# Mutating a minibinder against a Deltaproteobacteria endonuclease domain-containing protein

The target was an endonuclease domain-containing protein from a Deltaproteobacteria bacterium, possibly a single domain of it.

Target sequence: MSKANRFTLRERARQLRRDQTVAEKTLWARLRSRQLNGFKFRRQFVIGHFITDFCCCKQRLVVVEIDGGQHASKTATDETRSAFLRSRGYKVLRFWDNEVFENIDGVLEQIAQALNDAARNQNPHPFPSPSGRGL

Starting minibinder: SAVERQIRYFRESVAAGASALEMVGMLNGLLNMEGFTDKQGEELLTEMLDNYSLEDLREVRKEPLSRQQKKIVDVLIDVKENQ

Structure prediction before any mutation:
Amino acid sequence: MSKANRFTLRERARQLRRDQTVAEKTLWARLRSRQLNGFKFRRQFVIGHFITDFCCCKQRLVVVEIDGGQHASKTATDETRSAFLRSRGYKVLRFWDNEVFENIDGVLEQIAQALNDAARNQNPHPFPSPSGRGL
Amino acid sequence: SAVERQIRYFRESVAAGASALEMVGMLNGLLNMEGFTDKQGEELLTEMLDNYSLEDLREVRKEPLSRQQKKIVDVLIDVKENQ
């Protein structure tokens, strides 16, 4: 009888962690260092209790999300999350990972347009970190 | 750190009676954060196991979940079933 391979809970946590996807890396390479019209994006920026993929929060209120779910068009938590972000004044853009691969220039154009249309950040302190991050 | 603040919020949410579905969502986000460690993952999985029943987790499994969220719930169910 083979003993079922029992992973420790820590090993299971490790297995659940995922690397940044190729789509996330591809888009970040174009957003980082103020490359898109001088706007500053942060990765994995926390707004309230939600962790966003990319956020321009200091100059505008724009969140950009990459959805890897060709299989799941919408989840229960996605709706709650988006409603919260919008209630805080954020414009939320969602792109599928294949959109990033197949039409990165179009994705960047939509983000740039959203930045131009979005309200200036008049309340710039959405959630500071203990290390002084958050702006 | 942002990770530490989000872990604190996770724990406060469990204490406040947040649903298993909400907590799966928060854990999913944390598992993707830079700087989140395997030890922290173990701690938060343990907290979910301590505060949510097998029935709670099975009800969550019926929701429209992302692939990653399904993996999280399936790990929790598996641990519960083999305790």
């Amino acid at each position: 009888m083979s003993k079922a391979n029992r992973f420790t809970l820590r090993e299971r946590a490790r297995q659940l962690r995922r690397d940044q996807t190729v789509a996330e890396k591809t888009l970040w390479a174009r957003l980082r260092s103020r490359q898109l019209n001088g706007f500053k994006f942060r990765r994995q920026f926390v707004i309230g209790h939600f962790i966003t993929d990319f956020c321009c929060c200091k100059q505008r209120l724009v969140v950009v999300e990459i959805d890897g779910g060709q299989h799941a068009s919408k989840t229960a938590t996605d709706e709650t999350r988006s409603a919260f972000l919008r209630s805080r004044g954020y414009k939320v853009l969602r792109f599928w990972d294949n959109e990033v691969f197949e039409n990165i220039d179009g994705v960047l154009e939509q983000i740039a347009q959203a930045l131009n249309d979005a309200a200036r950040n008049q309340n710039p302190h959405p959630f500071p970190s203990p290390s002084g991050r958050g702006l | 750190s942002a990770v530490e603040r989000q872990i604190r919020y996770f724990r406060e949410s469990v204490a406040a009676g947040a649903s298993a579905l909400e907590m799966v969502g928060m854990l999913n986000g944390l598992l993707n954060m830079e700087g989140f460690t395997d030890k922290q993952g173990e701690e938060l999985l343990t907290e979910m196991l301590d505060n949510y029943s097998l029935e709670d987790l099975r009800e969550v499994r019926k929701e429209p979940l992302s692939r990653q969220q399904k993996k999280i719930v399936d790990v929790l169910i598996d641990v519960k079933e083999n305790q």

All structures and binding effects described here were computed with a model, and none was measured.

## K71→L

The first candidate left predicted binding essentially unchanged. Binder K71, on helix 5, only grazed target L16, and leucine did the same, so the hydrophobic side chain made no new packing. Elsewhere, binder Y9 lost its hydrogen bond to target H49 at no evident cost. The starting design remained the parent sequence.

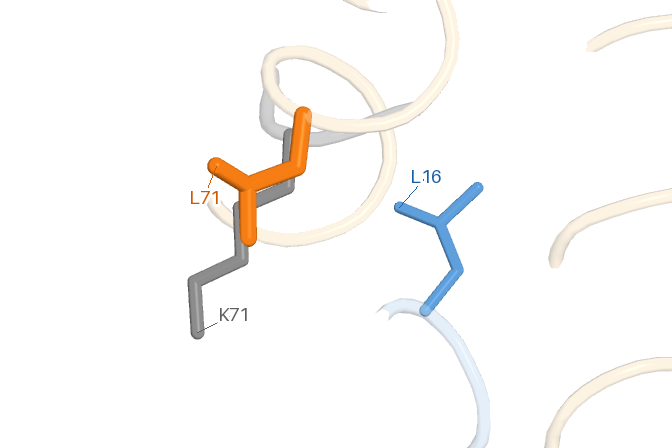
K71→L beside target L16, with the old side chain in gray, the new one in orange and target residues in blue. Throughout, dashed lines are the polar contacts of just the one model drawn; some don't hold up in repeat predictions, and the text doesn't count them.

## I72→V

This mutation was predicted to be harmless, though no improvement, and was not kept. Binder I72 lay against target L16, and valine, one carbon smaller, preserved that hydrophobic contact. Neighboring binder K71 gained a salt bridge to target D19, while some packing fell away elsewhere.

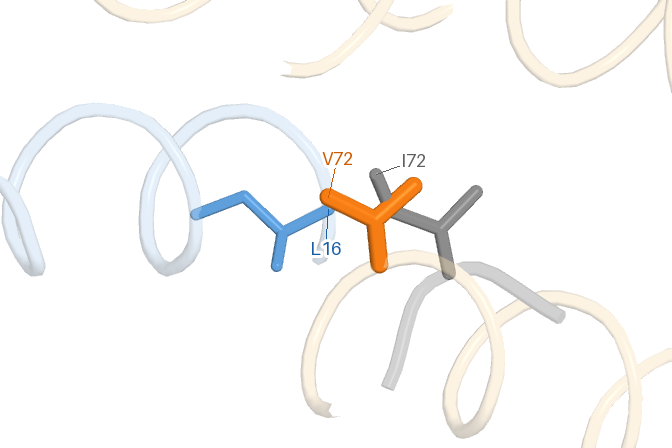
I72→V next to target L16.

## L49→E + I72→Q

The pair scored far below the parent sequence and was dropped. Binder L49, on helix 3, had touched target L9, and I72 had touched target L16. With both made polar, the model could no longer place the binder reliably. Removing two nonpolar partners from the target's exposed leucines plausibly undermined docking, but the blame could not be divided between the mutations.

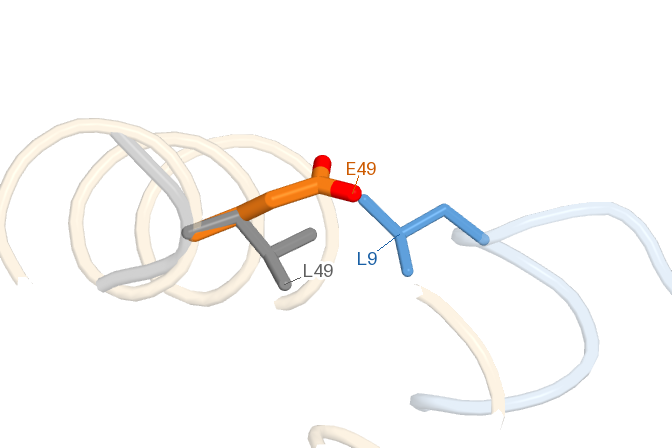
L49→E near target L9, with the variant laid onto the earlier design's pose.

## E34→Q

The calculation was indifferent to this change, and the parent sequence stayed. Binder E34, in the loop after helix 2, formed a salt bridge with target R43 and a backbone hydrogen bond to target Q44. Neutral glutamine gave up the former and retained the latter, suggesting that the charge contributed little.

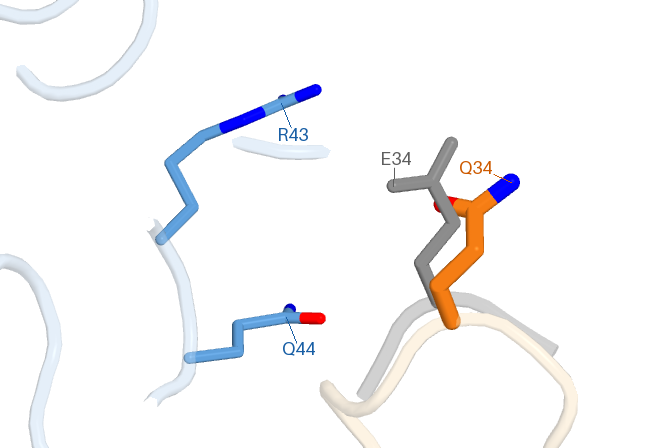
E34→Q with target R43 and Q44.

## Q69→E

Predicted binding was stronger, and this candidate became the parent sequence. Binder Q69, on helix 5, hydrogen-bonded to target T77, and so did glutamate, so the contacts alone did not explain the gain. A carboxylate may accept a stronger hydrogen bond from threonine, or the negative charge may suit this arginine-rich target.

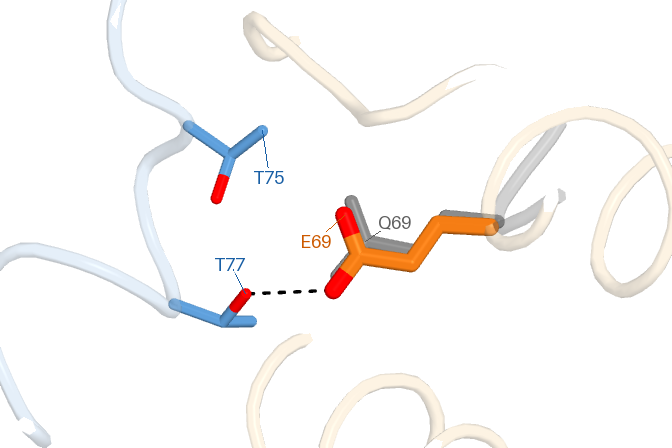
Q69→E near target T75 and T77.

## E42→L

This candidate scored level with the parent sequence and was set aside. Binder E42, on helix 3, rested against target L9 and R10 and formed a salt bridge with the arginine. Leucine kept the packing without the charge, while binder D38 and K39 lost touch with R10. Covering this surface may have mattered more than pairing its charge.

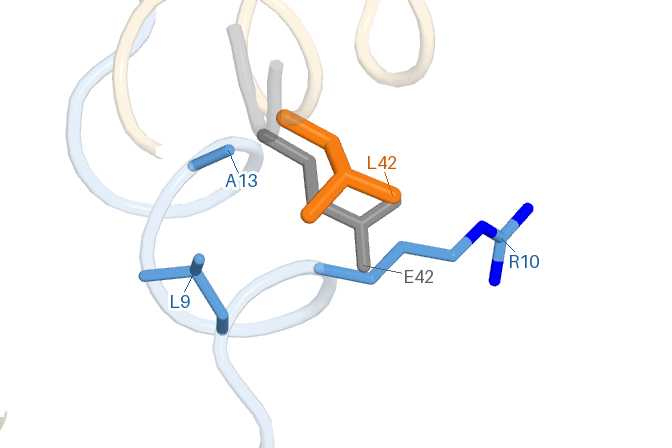
E42→L facing target L9, R10 and A13.

## Y9→N + L65→M

Together these were predicted to be harmful and were discarded. The ring of binder Y9, on helix 1, had lain against target H49, which the smaller asparagine scarcely reached. In a binder loop, M65 traded leucine's marginal contact with target T75 for a backbone hydrogen bond to target S73. Binder L21 and P64 also lost their hold on the target's A76–T77 segment. Either the missing ring or the disturbed loop could have been responsible.

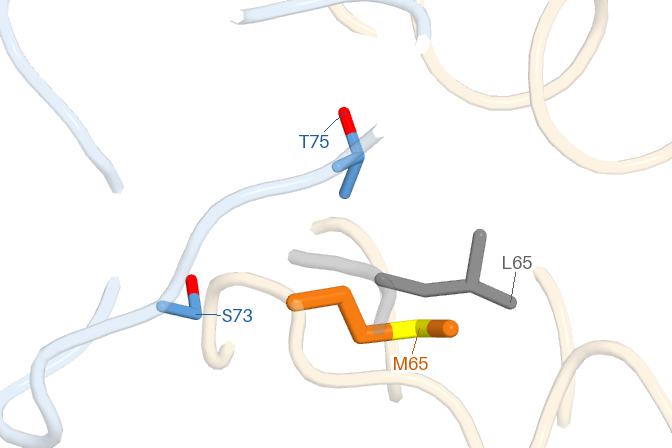
L65→M near target S73 and T75.

## L57→F + Q68→R

Predicted binding hardly moved, so neither mutation was carried forward. Binder position 57, on helix 4, had no lasting target contact with either side chain. Binder Q68 had hydrogen-bonded to the backbone of target L16 and leaned on R18, whereas arginine only brushed that area. The binder's backbone bonds to target Q44 also vanished, but a new salt bridge from binder R67 to target D19 may have helped compensate.

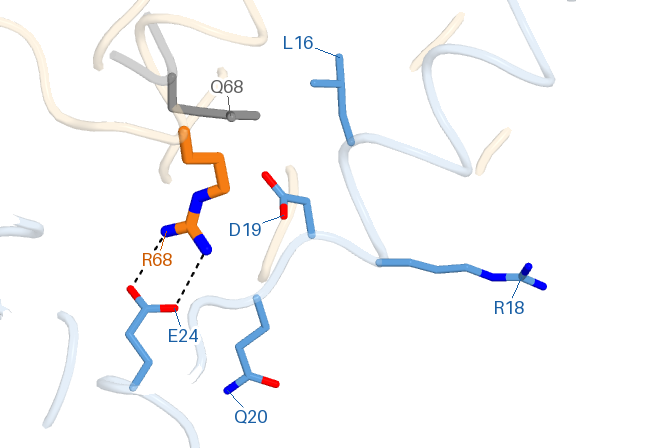
Q68→R among target L16, R18, D19, Q20 and E24.

## E34→T

Threonine was neither favored nor disfavored by the calculation, and glutamate stayed. As with glutamine, binder position 34 lost its salt bridge to target R43 and held its backbone hydrogen bond to target Q44. Two quite different uncharged side chains thus pointed to a position that worked mainly through its backbone.

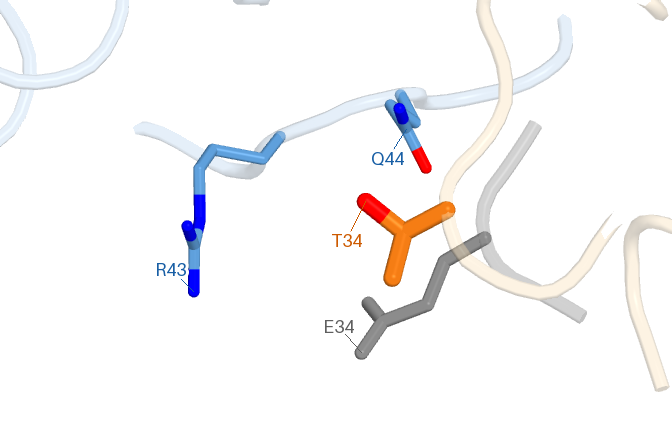
E34→T with target R43 and Q44.

## P64→L + K71→W

This candidate scored below the parent sequence and was not retained. Tryptophan at binder position 71 reached target Q15, L16 and D19, far more than lysine had. However, L64 lacked the main-chain hydrogen bond that binder P64 had made with target A76, and binder L21 left A76 and T77. Proline's rigidity may have held that loop in place, or the bulky indole may have shifted the binder. The pair could not distinguish these explanations.

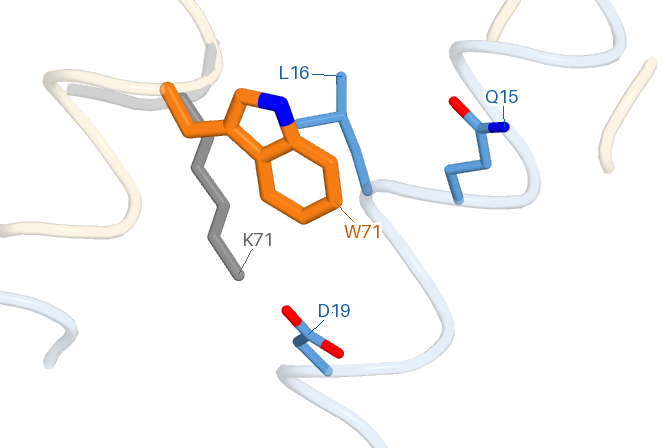
K71→W against target Q15, L16 and D19, with the old binder laid onto the new pose.

## N32→E + R67→S

The combination was predicted to be neutral and was left behind. Binder N32, at the end of helix 2, had packed against and hydrogen-bonded to target R18. Glutamate gave that up and approached the like charges of target E24 and D53, yet kept the backbone hydrogen bond to target Q44. Binder R67 had only skimmed target G68, so serine had little to lose.

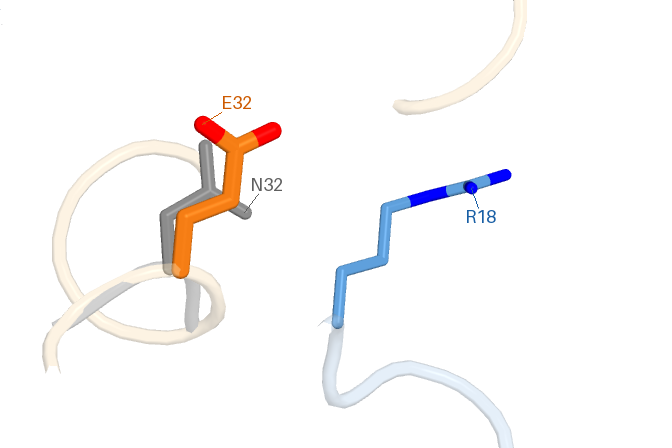
N32→E near target R18.

## L31→M

No real change in predicted binding followed, and the parent sequence stood. Binder L31, on helix 2, nestled against target L16 and R17 and shared a main-chain hydrogen bond with R18. Methionine reproduced all of this, as might be expected of a flexible hydrophobic residue of similar size.

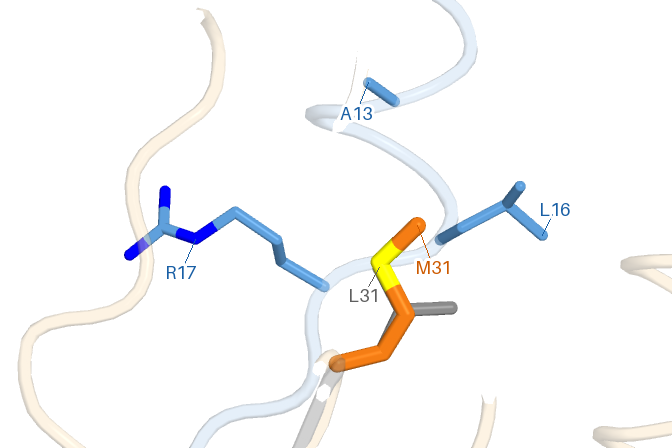
L31→M beside target A13, L16 and R17.

## Q6→V

The calculation favored this mutation, and it joined E69 in the parent sequence. Binder Q6, on helix 1, had touched target V46 and I51 and hydrogen-bonded to the backbone of H49. Valine kept only the V46 contact, but binder M26 now met target H49 and binder L30 met I51. A compact nonpolar residue probably suited this hydrophobic strand surface and let helix 2 settle against it.

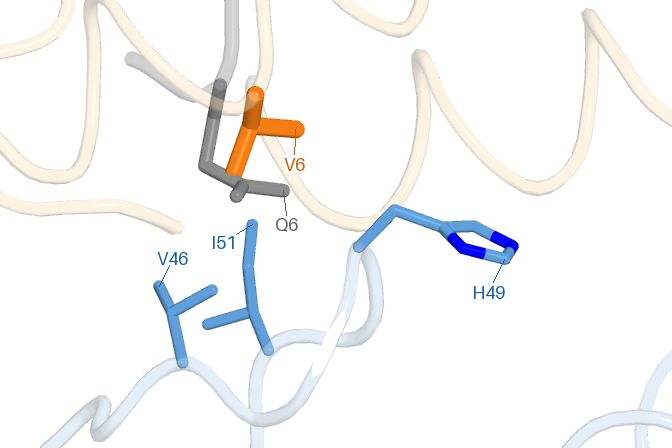
Q6→V facing target V46, H49 and I51.

## N32→D

Predicted binding was much weaker, and the candidate was rejected. Where binder N32 had made a backbone hydrogen bond to target Q44, aspartate bonded to Q44, touched Q20 and gained a salt bridge with R43. It also sat close to the negative charge of target E24, and binder L21 and P64 lost target A76. Since glutamate had been tolerated in an earlier pair, charge alone was an incomplete explanation. The shorter aspartate may have had less freedom to escape repulsion.

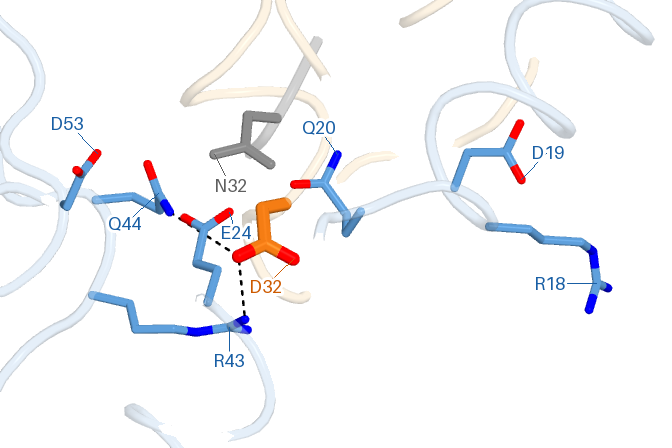
N32→D amid target R18, D19, Q20, E24, R43, Q44 and D53.

## M26→F

Phenylalanine scored above the parent sequence and was carried forward. Binder M26, on helix 2, had contacted target H49 alone, whereas the ring spanned both H49 and I51. Binder S13 also gained packing and a hydrogen bond with H49. A broad, rigid aromatic face seemed to fit this patch better than a flexible chain.

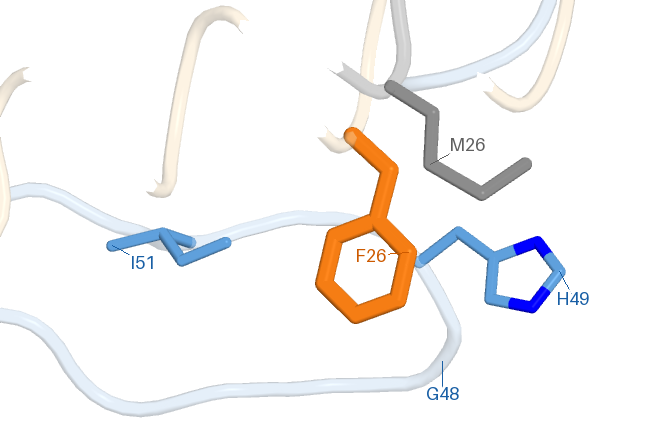
M26→F over target G48, H49 and I51.

## F26→L

This substitution was predicted to be harmful, so F26 stayed. Leucine at binder position 26 lost target I51 and made only glancing contact with H49, and binder S13 no longer packed against the histidine. Taken with methionine, this suggested that hydrophobicity was insufficient without the ring's reach and shape.

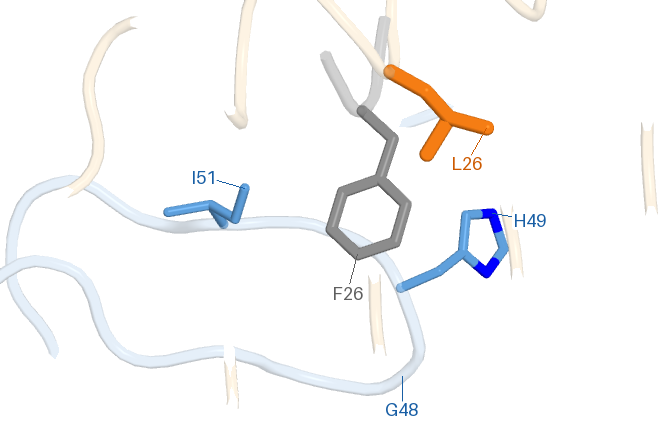
F26→L over target G48, H49 and I51.

## K39→Q + L49→Y

The calculation strongly disfavored this pair, and it went no further. Glutamine at binder position 39 removed a like-charge approach to target R10, but also the packing against it. Tyrosine at 49 left target L9 for M1, while binder E42 lost L9 and binder D38 lost R10. Helix 3 appeared to have slipped along the target's N-terminal region, perhaps pushed by the larger ring, although neither mutation was tested alone.

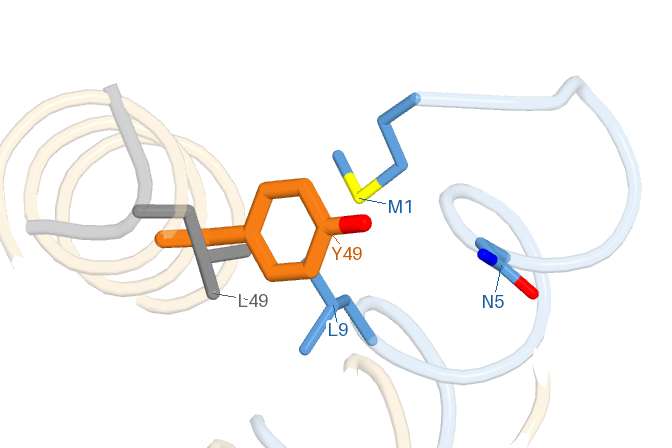
L49→Y near target M1, N5 and L9.

## S13→N

Predicted binding weakened, and serine was retained. Binder S13, on helix 1, had both touched and hydrogen-bonded to target H49, but asparagine was hardly in contact with it. Although also polar, the longer amide probably could not match the geometry of the small hydroxyl. A new contact between binder V6 and target I51 did not make up the loss.

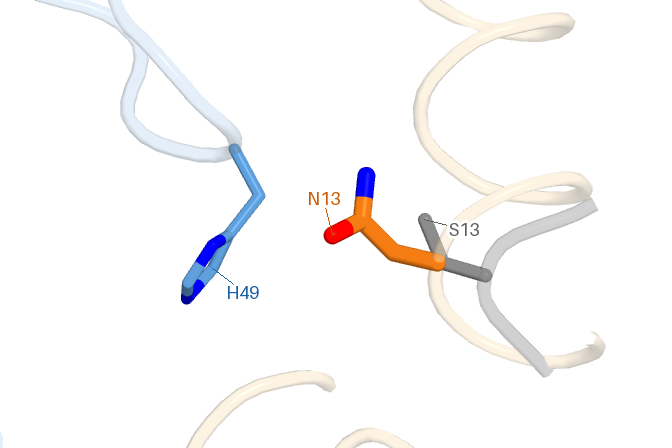
S13→N beside target H49.

## L31→F + E69→D

These mutations together were predicted to be helpful, and both were kept. Binder F31 held leucine's contacts with target L16 and R17, extended to A13 and made a main-chain hydrogen bond with R18. Binder D69 preserved the hydrogen bond to target T77 but lost glutamate's packing there. Some contacts lapsed elsewhere, including that of binder L49 with target L9. Fuller coverage of the target helix by the ring was a plausible cause of the gain, though it was not isolated.

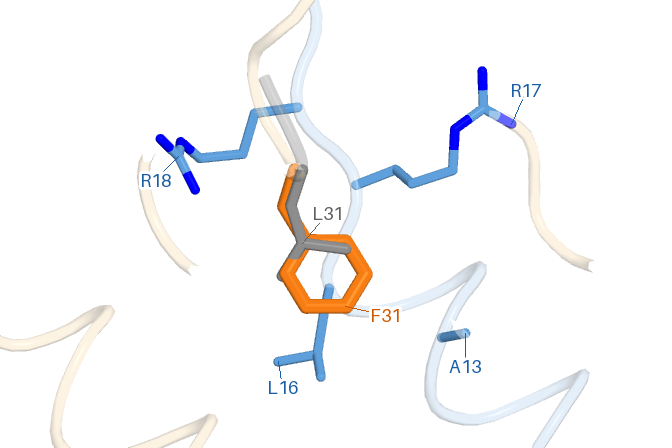
L31→F against target A13, L16, R17 and R18.

## The final design

The best design combined Q6→V + M26→F + L31→F + Q69→D. It scored far above the starting design, and its interface was modelled with confidence.

Final sequence: SAVERVIRYFRESVAAGASALEMVGFLNGLFNMEGFTDKQGEELLTEMLDNYSLEDLREVRKEPLSRQDKKIVDVLIDVKENQ

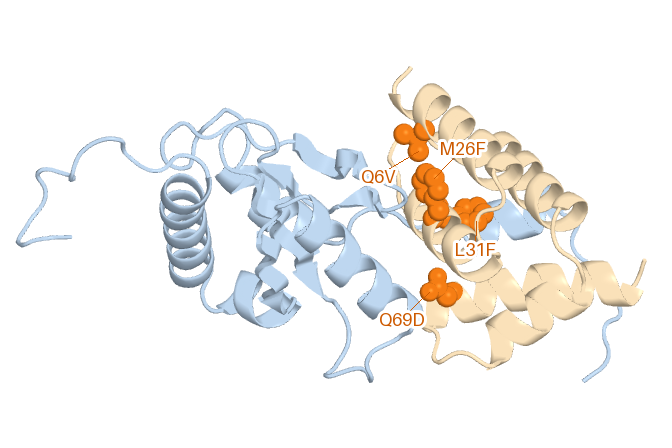
The whole final complex, with the target in pale blue, the binder in pale orange and the side chains that differ from the start as orange spheres.

## What this target wants from a binder

The predictions favored nonpolar coverage of two target surfaces. On the helix bearing L9, A13 and L16, the final binder placed F31, L45 and I72, with valine tolerated at 72 and methionine matching leucine at 31. Around target V46, H49 and I51, the preference was for a compact hydrophobe at binder position 6, an aromatic ring at 26 and a small hydroxyl at 13, with Y9 and L30 completing the patch.

Among polar contacts, the calculation favored an acidic residue at binder position 69, facing target T77. Backbone hydrogen bonds from binder 31, 32, 34 and 64 to target R18, Q44 and A76 also lined the final interface. The salt bridges of binder E34 and E42 were individually dispensable, and a new salt bridge or a larger side chain did not guarantee stronger predicted binding.

The predictions argued against aspartate at binder position 32, near target E24, and against leucine at 26 or asparagine at 13, both of which loosened the fit around target H49. Making 49 and 72 polar together was strongly disfavored. Changes to binder Y9, L49 or P64 warranted caution, although the evidence for each came only from paired mutations.